# Designing a nanobody against a Tardiphaga phasin

The target is a phasin protein from Tardiphaga, possibly a single domain of it: MFASTLVAMTEASLLGFEASRVVALRMQVFMLGGTAAWDEADLMVREKTKAFGRAFLDLAAGSSQSAVCADLRTIVKENYDRLSERH

The starting binder is a nanobody (VHH): DVQLVESGGGLVQPGGSLRLSCAASGRDFEYYNVGWFRQAPGKEREFVVAITFAGRTDDAVSLEGRFTISRDNAKNTVYLQINSLRPEDTAVYYCASTRPRPYPNLDDENYYDYWGQGTLVTVSS

Folding the sequences together gives this model.
């Protein structure tokens, strides 16, 4: 109980921190507006809807909170990588 | 993290039609922008057509609208329909994909991270 709870709390904190970096990058895109802002908003809505739906179903199927959190962190990392790369 | 396999190439008569497929492995392909490029013998690779994750398309003006791209996210597959084939369309056709970055350059091959090995289309003279 204690070790698994500490791991789950740590992973949730890291997810929160990592997500805040993505929010900051998205705000830069939204502030500049245009097609890029529209596309980013569309992608964000599509991806969040699927990711939260998947997370809910995985928990209902018996996946651990740690495993679900790790999947969400992967998505957040992919967003950080693509948003921090400029062409 | 994404593997692409093109198929559907072959020998076709001038004026014919052909549909190429680009099948993807990996998750979340529905969020990727996908482009088709081609390379004729002795020439540089050139942009043909692309489709964004949202379904917006962009095609090379010189190809006169003969190339139509579509996607089927349930099958993780993007299609290239080639109509009114001409001998100059003879080339190896490549599928390419990437996660969308802000301000995409859909016609720039350096924009795309993942590439298939290509499928040969030959139009008889």
């Amino acid at each position: 109980m204690f070790a698994s709870t500490l791991v789950a709390m740590t992973e949730a904190s890291l997810l929160g921190f990592e997500a805040s970096r993505v929010v900051a990058l998205r705000m830069q895109v939204f502030m500049l507006g245009g097609t890029a802002a529209w596309d980013e908003a569309d992608l964000m809505v599509r991806e969040k809807t699927k990711a939260f739906g998947r997370a809910f179903l995985d928990l209902a199927a018996g996946s651990s909170q740690s495993a679900v959190c790790a999947d969400l962190r992967t998505i957040v990392k992919e967003n950080y990588d693509r948003l921090s790369e400029r062409h | 993290d994404v593997q692409l396999v093109e198929s559907g190439g072959g020998l076709v008569q001038p004026g014919g039609s052909l549909r190429l497929s680009c099948a993807a492995s990996g998750r979340d392909f529905e969020y990727y922008n996908v482009g088709w490029f081609r390379q004729a013998p002795g020439k540089e690779r050139e942009f043909v057509v692309a489709i964004t994750f949202a379904g917006r398309t962009d095609d090379a003006v010189s190809l006169e609208g003969r190339f139509t791209i579509s996607r089927d996210n349930a099958k993780n597959t993007v299609y290239l329909q080639i109509n009114s084939l001409r001998p100059e369309d003879t080339a190896v056709y490549y599928c390419a994909s990437t996660r969308p970055r802000p301000y995409p350059n859909l016609d720039d091959e350096n924009y795309y991270d993942y590439w298939g090995q290509g499928t040969l289309v030959t139009v008889s003279s």

The site is mostly helical, mixing charged target residues (D39, E47, K50, R82) with nonpolar ones (V29, L43, L83). The nanobody meets it with three loops, CDR1, CDR2 and CDR3. Numbering is sequential along each chain, not by an antibody scheme. Edited residues are always the binder's, and the residues they touch are the target's.

Every structure and binding effect described here is computed, not measured.

## Step 1

CDR1's Y31 rests against target L43, R46, E47 and K50 and hydrogen-bonds to R46's backbone, while D113 has no stable contact. What do Y31→W and D113→A do?

Predicted binding is improved, and this design becomes the current lead. W31 gives up R46 but reaches I75. Its larger ring probably covers more nonpolar surface, though D113→A may contribute.

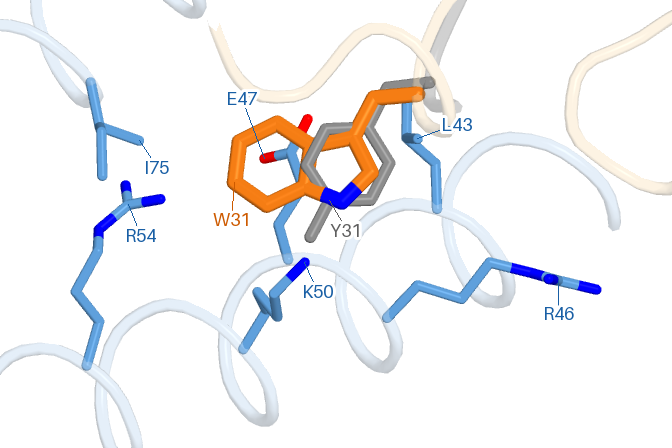
Y31→W is shown with the old side chain gray, the new one orange, and target residues including L43, K50 and I75 blue. In every panel, a dashed line is a polar contact in that particular model; some don't hold up in repeat predictions, and the text doesn't count them.

## Step 2

CDR1's N33 has no lasting contact, and CDR3's N105 grazes target H87. How do N33→D and N105→D fare?

The variant is predicted to bind far worse. Neither aspartate engages the target, and binder W31 loses I75. These small shifts hardly explain so large a drop.

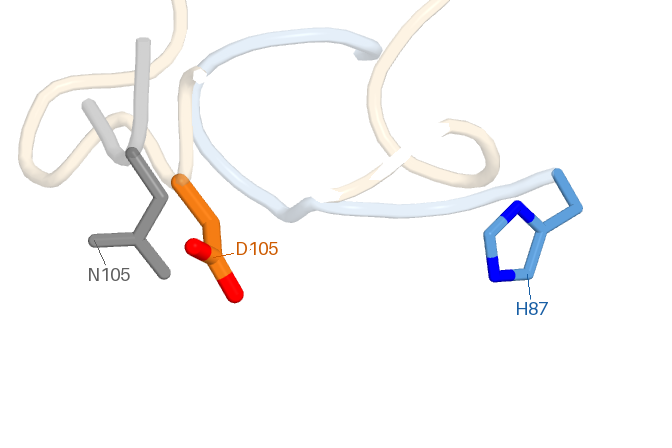
N105→D is shown with target H87.

## Step 3

CDR3's P104 has no steady partner, and N105 brushes H87. What follows from P104→L with N105→D?

This pair ranks lower than the current lead. L104 picks up H87 as D105 lets go, binder Y103 moves from target A36 to V29, and W31 again loses I75. The recurring aspartate may be responsible.

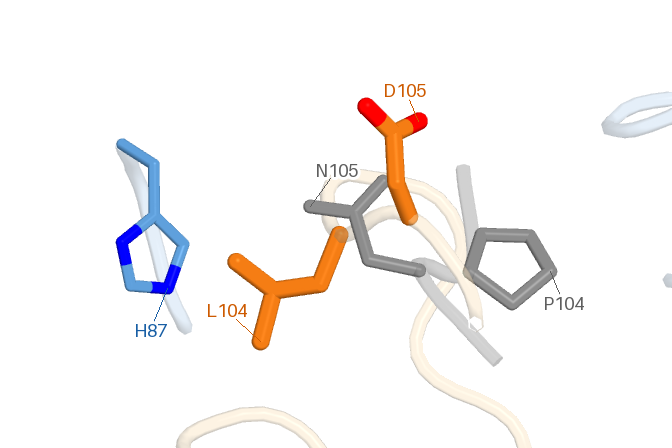
P104→L and N105→D appear with target H87.

## Step 4

CDR2's D58 makes no stable contact. What if D58→H accompanies N105→D, beside target H87?

Predicted binding is greatly reduced. The binder cannot be placed reliably, so there are no contacts to explain why.

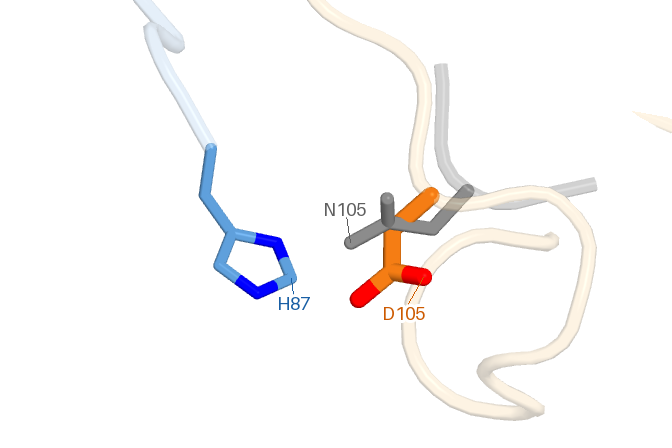
Target H87 is drawn with N105→D.

## Step 5

CDR1's E30 forms a salt bridge with target K50, and CDR3's P102 nestles against V29 and L83. What comes of E30→P and P102→M?

Together they are computed to be strongly unfavorable, with no dependable binding arrangement. Proline cannot keep the salt bridge, and both edits may reshape their loops.

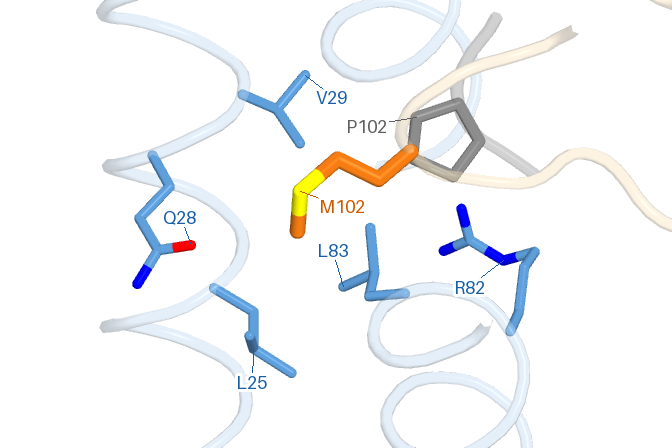
P102→M is shown with target V29, R82 and L83.

## Step 6

W31 touches target L43, E47, K50 and I75, while CDR3's Y103 leans on A36. How does W31→Y with Y103→V compare?

The design is predicted to bind more weakly. Y31 keeps only L43 and E47, and V103 just skims L32. Binder R27 and R101 also stop resting on R54 and R82, respectively. Smaller side chains plausibly fill the site less well.

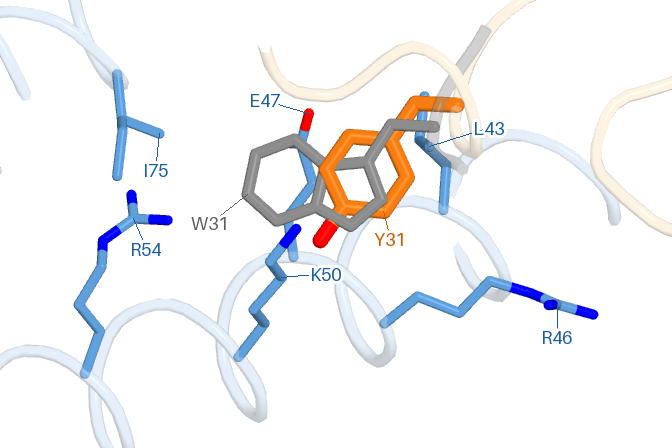
W31→Y appears with target L43, E47, K50 and I75.

## Step 7

With W31 spanning target L43, E47, K50 and I75, and N105 near H87, what do W31→Y and N105→D bring?

Predicted binding is reduced. Y31 regains R46 but misses K50 and I75, D105 leaves H87, and binder R99 loses its hydrogen bond to N79. Either edit could be the cause.

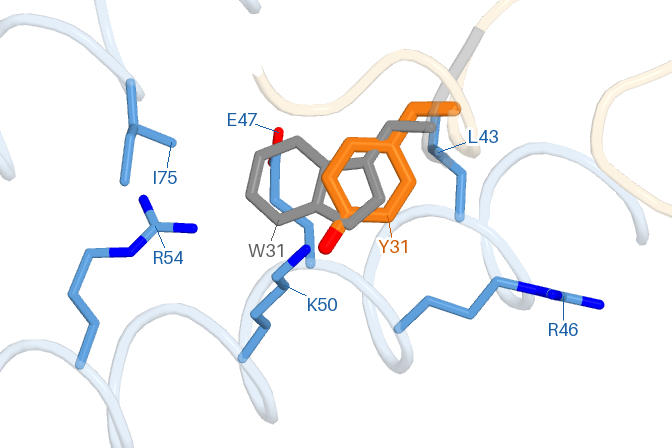
Target L43, R46, K50 and I75 are drawn around W31→Y.

## Step 8

CDR1's D28 pairs with target R54. CDR3's R99 forms salt bridges with E47 and E78, hydrogen-bonds to N79 and lies against the like-charged R82. What happens with D28→N and R99→Y?

The variant ranks far lower and finds no reliable placement. Both edits remove charges that complement the target, a likely reason for the loss.

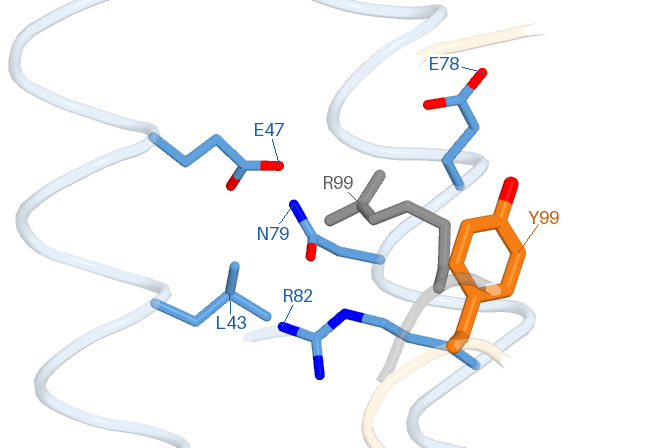
R99→Y is shown with target E47, E78, N79 and R82.

## Step 9

CDR3's R101 lies along target R82 and forms a salt bridge with E85, while Y103 touches A36. What about R101→K and Y103→P?

Predicted binding is sharply reduced. K101 keeps E85 but not R82, and P103 has no lasting contact. CDR1 shifts too: W31 trades I75 for R46, and D28 approaches the like-charged E78. Proline may distort CDR3 and tilt the binder.

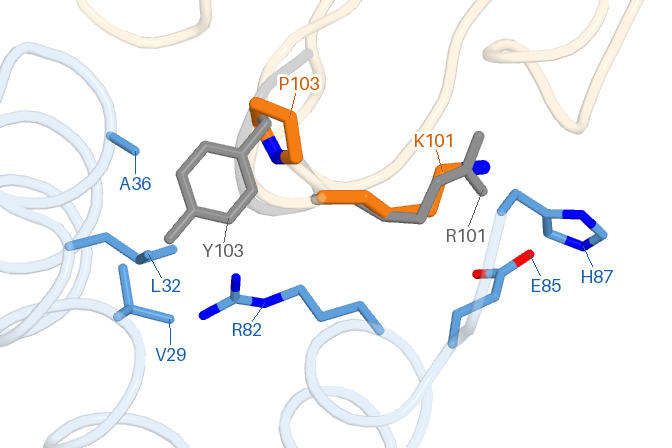
R101→K and Y103→P appear with target A36, R82 and E85.

## Step 10

CDR1's R27 pairs with target D71 and lies against R54. CDR3's P100 touches L43, and its backbone hydrogen-bonds to R82. How do R27→D and P100→E fare?

They are computed to be highly unfavorable, leaving the binder's position uncertain. D27 would probably repel target D71, and glutamate seems a poor partner for nonpolar L43.

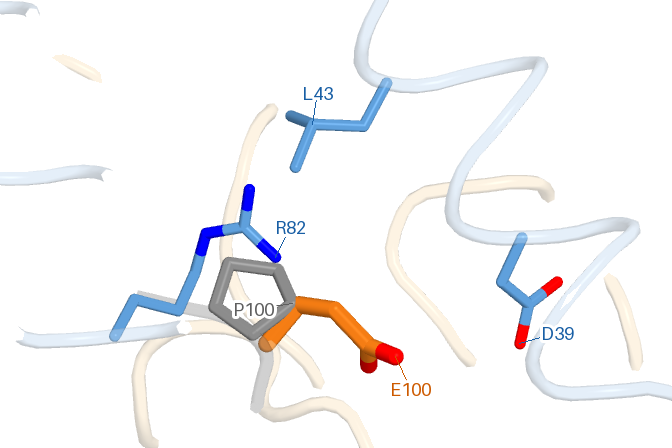
P100→E is shown with target D39, L43 and R82.

## Step 11

CDR2's F53 covers target D39, D42, L43 and R46, and R101 meets R82 and E85. What is the effect of F53→M and R101→L?

This design is predicted to bind much worse, and no trustworthy complex emerges. Losing a flat ring against the helix, a salt bridge, or both could account for it.

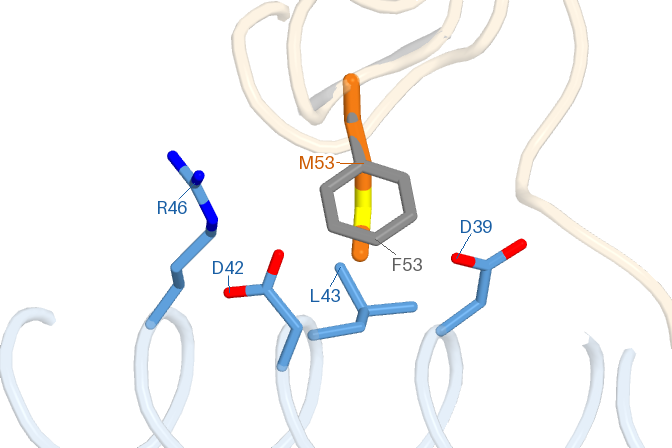
F53→M is overlaid on the earlier design, with target D39, D42, L43 and R46.

## Step 12

D28 pairs with target R54, and W31 reaches across to K50 and I75. Where do D28→S and W31→Y leave the design?

It ranks far lower. S28 has no stable partner, and Y31 recovers the hydrogen bond to R46's backbone but loses K50 and I75. Binder R27 swings from R54 and D71 to E78, suggesting a wider rearrangement of CDR1.

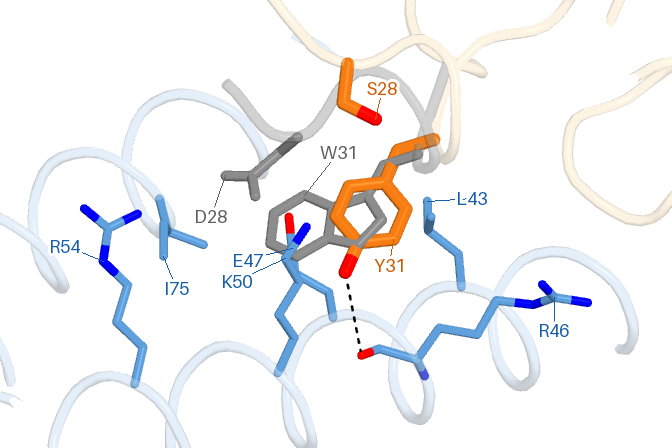
W31→Y and D28→S appear with target R46, K50, R54 and I75.

## Step 13

W31 sits on target L43, E47, K50 and I75, while CDR2's A54 lightly touches D42 and R46. What do W31→H and A54→F do?

The variant is predicted to bind far more weakly, without a reliable fit. Histidine may be too small and polar, and phenylalanine may crowd the helix.

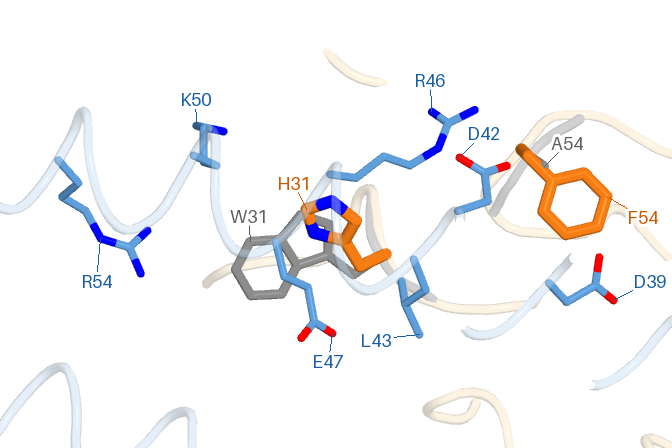
W31→H and A54→F are overlaid on the earlier design, with target D42, L43, R46 and K50.

## Step 14

Neither D58 nor P104 holds a steady contact. What happens when D58→H and P104→L are combined?

The pair is computed to be favorable, and both edits join the current lead. H58 has no stable partner, but L104 meets target H87. Binder Y103 exchanges A36 for V29 and R86, while R101 eases away from E85. Leucine may help reseat CDR3. Each edit ranks lower when paired with N105→D, which points to that aspartate as the liability in steps 3 and 4.

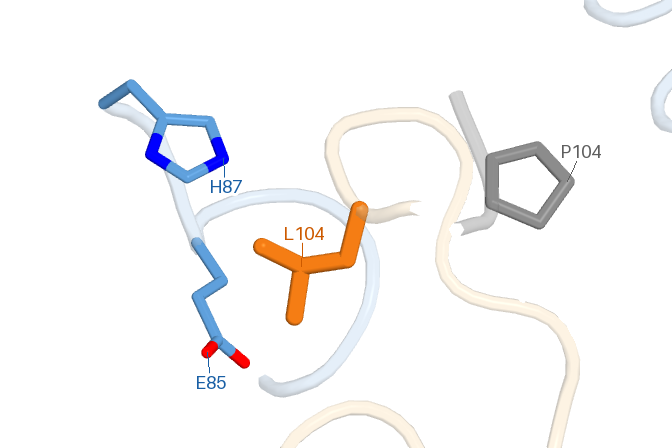
P104→L is shown with target E85 and H87, the old binder superimposed on the new.

## Step 15

Y103 now touches target V29, L32 and R86, and N33 still lacks a steady partner. How do N33→D and Y103→F fare?

The design is predicted to bind more tightly and becomes the current lead. F103 keeps those contacts and adds Q28, binder L104 gains R86, and D33 remains unengaged. A ring without a hydroxyl may suit this largely nonpolar patch, though neither edit is tested alone.

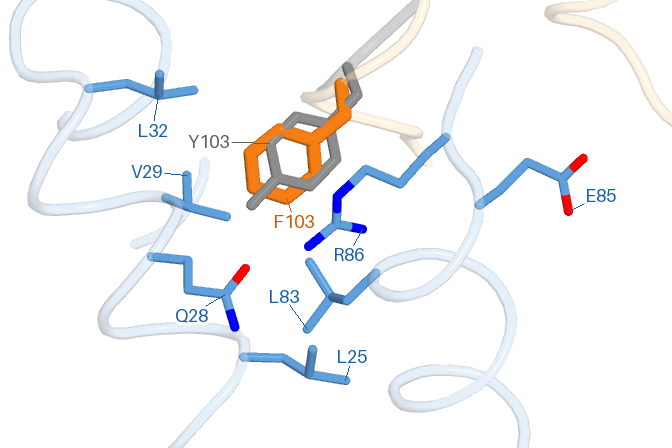
Y103→F appears with target Q28, V29, L32 and R86.

## Step 16

D28 now forms salt bridges with target K50 and R54, and A54 grazes D42 and R46. What comes of D28→Q and A54→K?

Predicted binding is greatly reduced. K54 makes salt bridges with D39 and D42, but Q28 holds nothing steadily, binder R27 loses R54 and D71, and E30 no longer rests against K50. The disruption of CDR1 probably outweighs any gain from the new bridges.

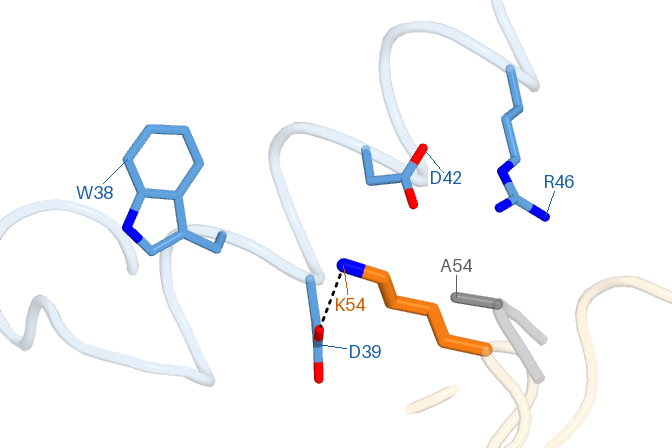
A54→K is shown with target W38, D39, D42 and R46.

## The resulting design

The best design comes from step 15 and ranks far higher than the start. It carries Y31→W, N33→D, D58→H, Y103→F, P104→L and D113→A.

Its sequence is: DVQLVESGGGLVQPGGSLRLSCAASGRDFEWYDVGWFRQAPGKEREFVVAITFAGRTHDAVSLEGRFTISRDNAKNTVYLQINSLRPEDTAVYYCASTRPRPFLNLDDENYYAYWGQGTLVTVSS

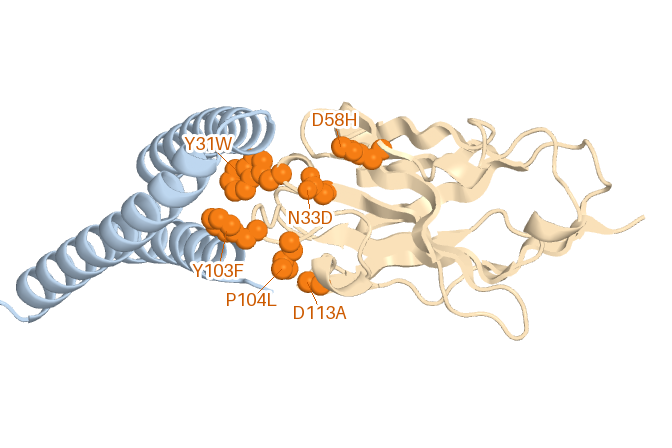
The whole final complex shows the target in pale blue, the binder in pale orange, and side chains that differ from the start as orange spheres.

## What this target wants

Because the edits come in pairs, preferences at single positions are inferences. The predictions favor matched charges: binder R27 against target D71, acidic D28 and E30 against the K50 and R54 patch, R56 against D39, and R99 against E47 and E78.

They also favor large rings beside target L43, with tryptophan at binder position 31 and phenylalanine at 53. In CDR3, they favor keeping P100, R101 and P102 around target R82 and L83, followed by nonpolar F103 on V29 and L32, and L104 on the target's tail.

The lower-ranked designs suggest avoiding aspartate at binder position 105, smaller side chains at 31, new prolines at 30 or 103, and removed or reversed charges at 27, 28 and 99.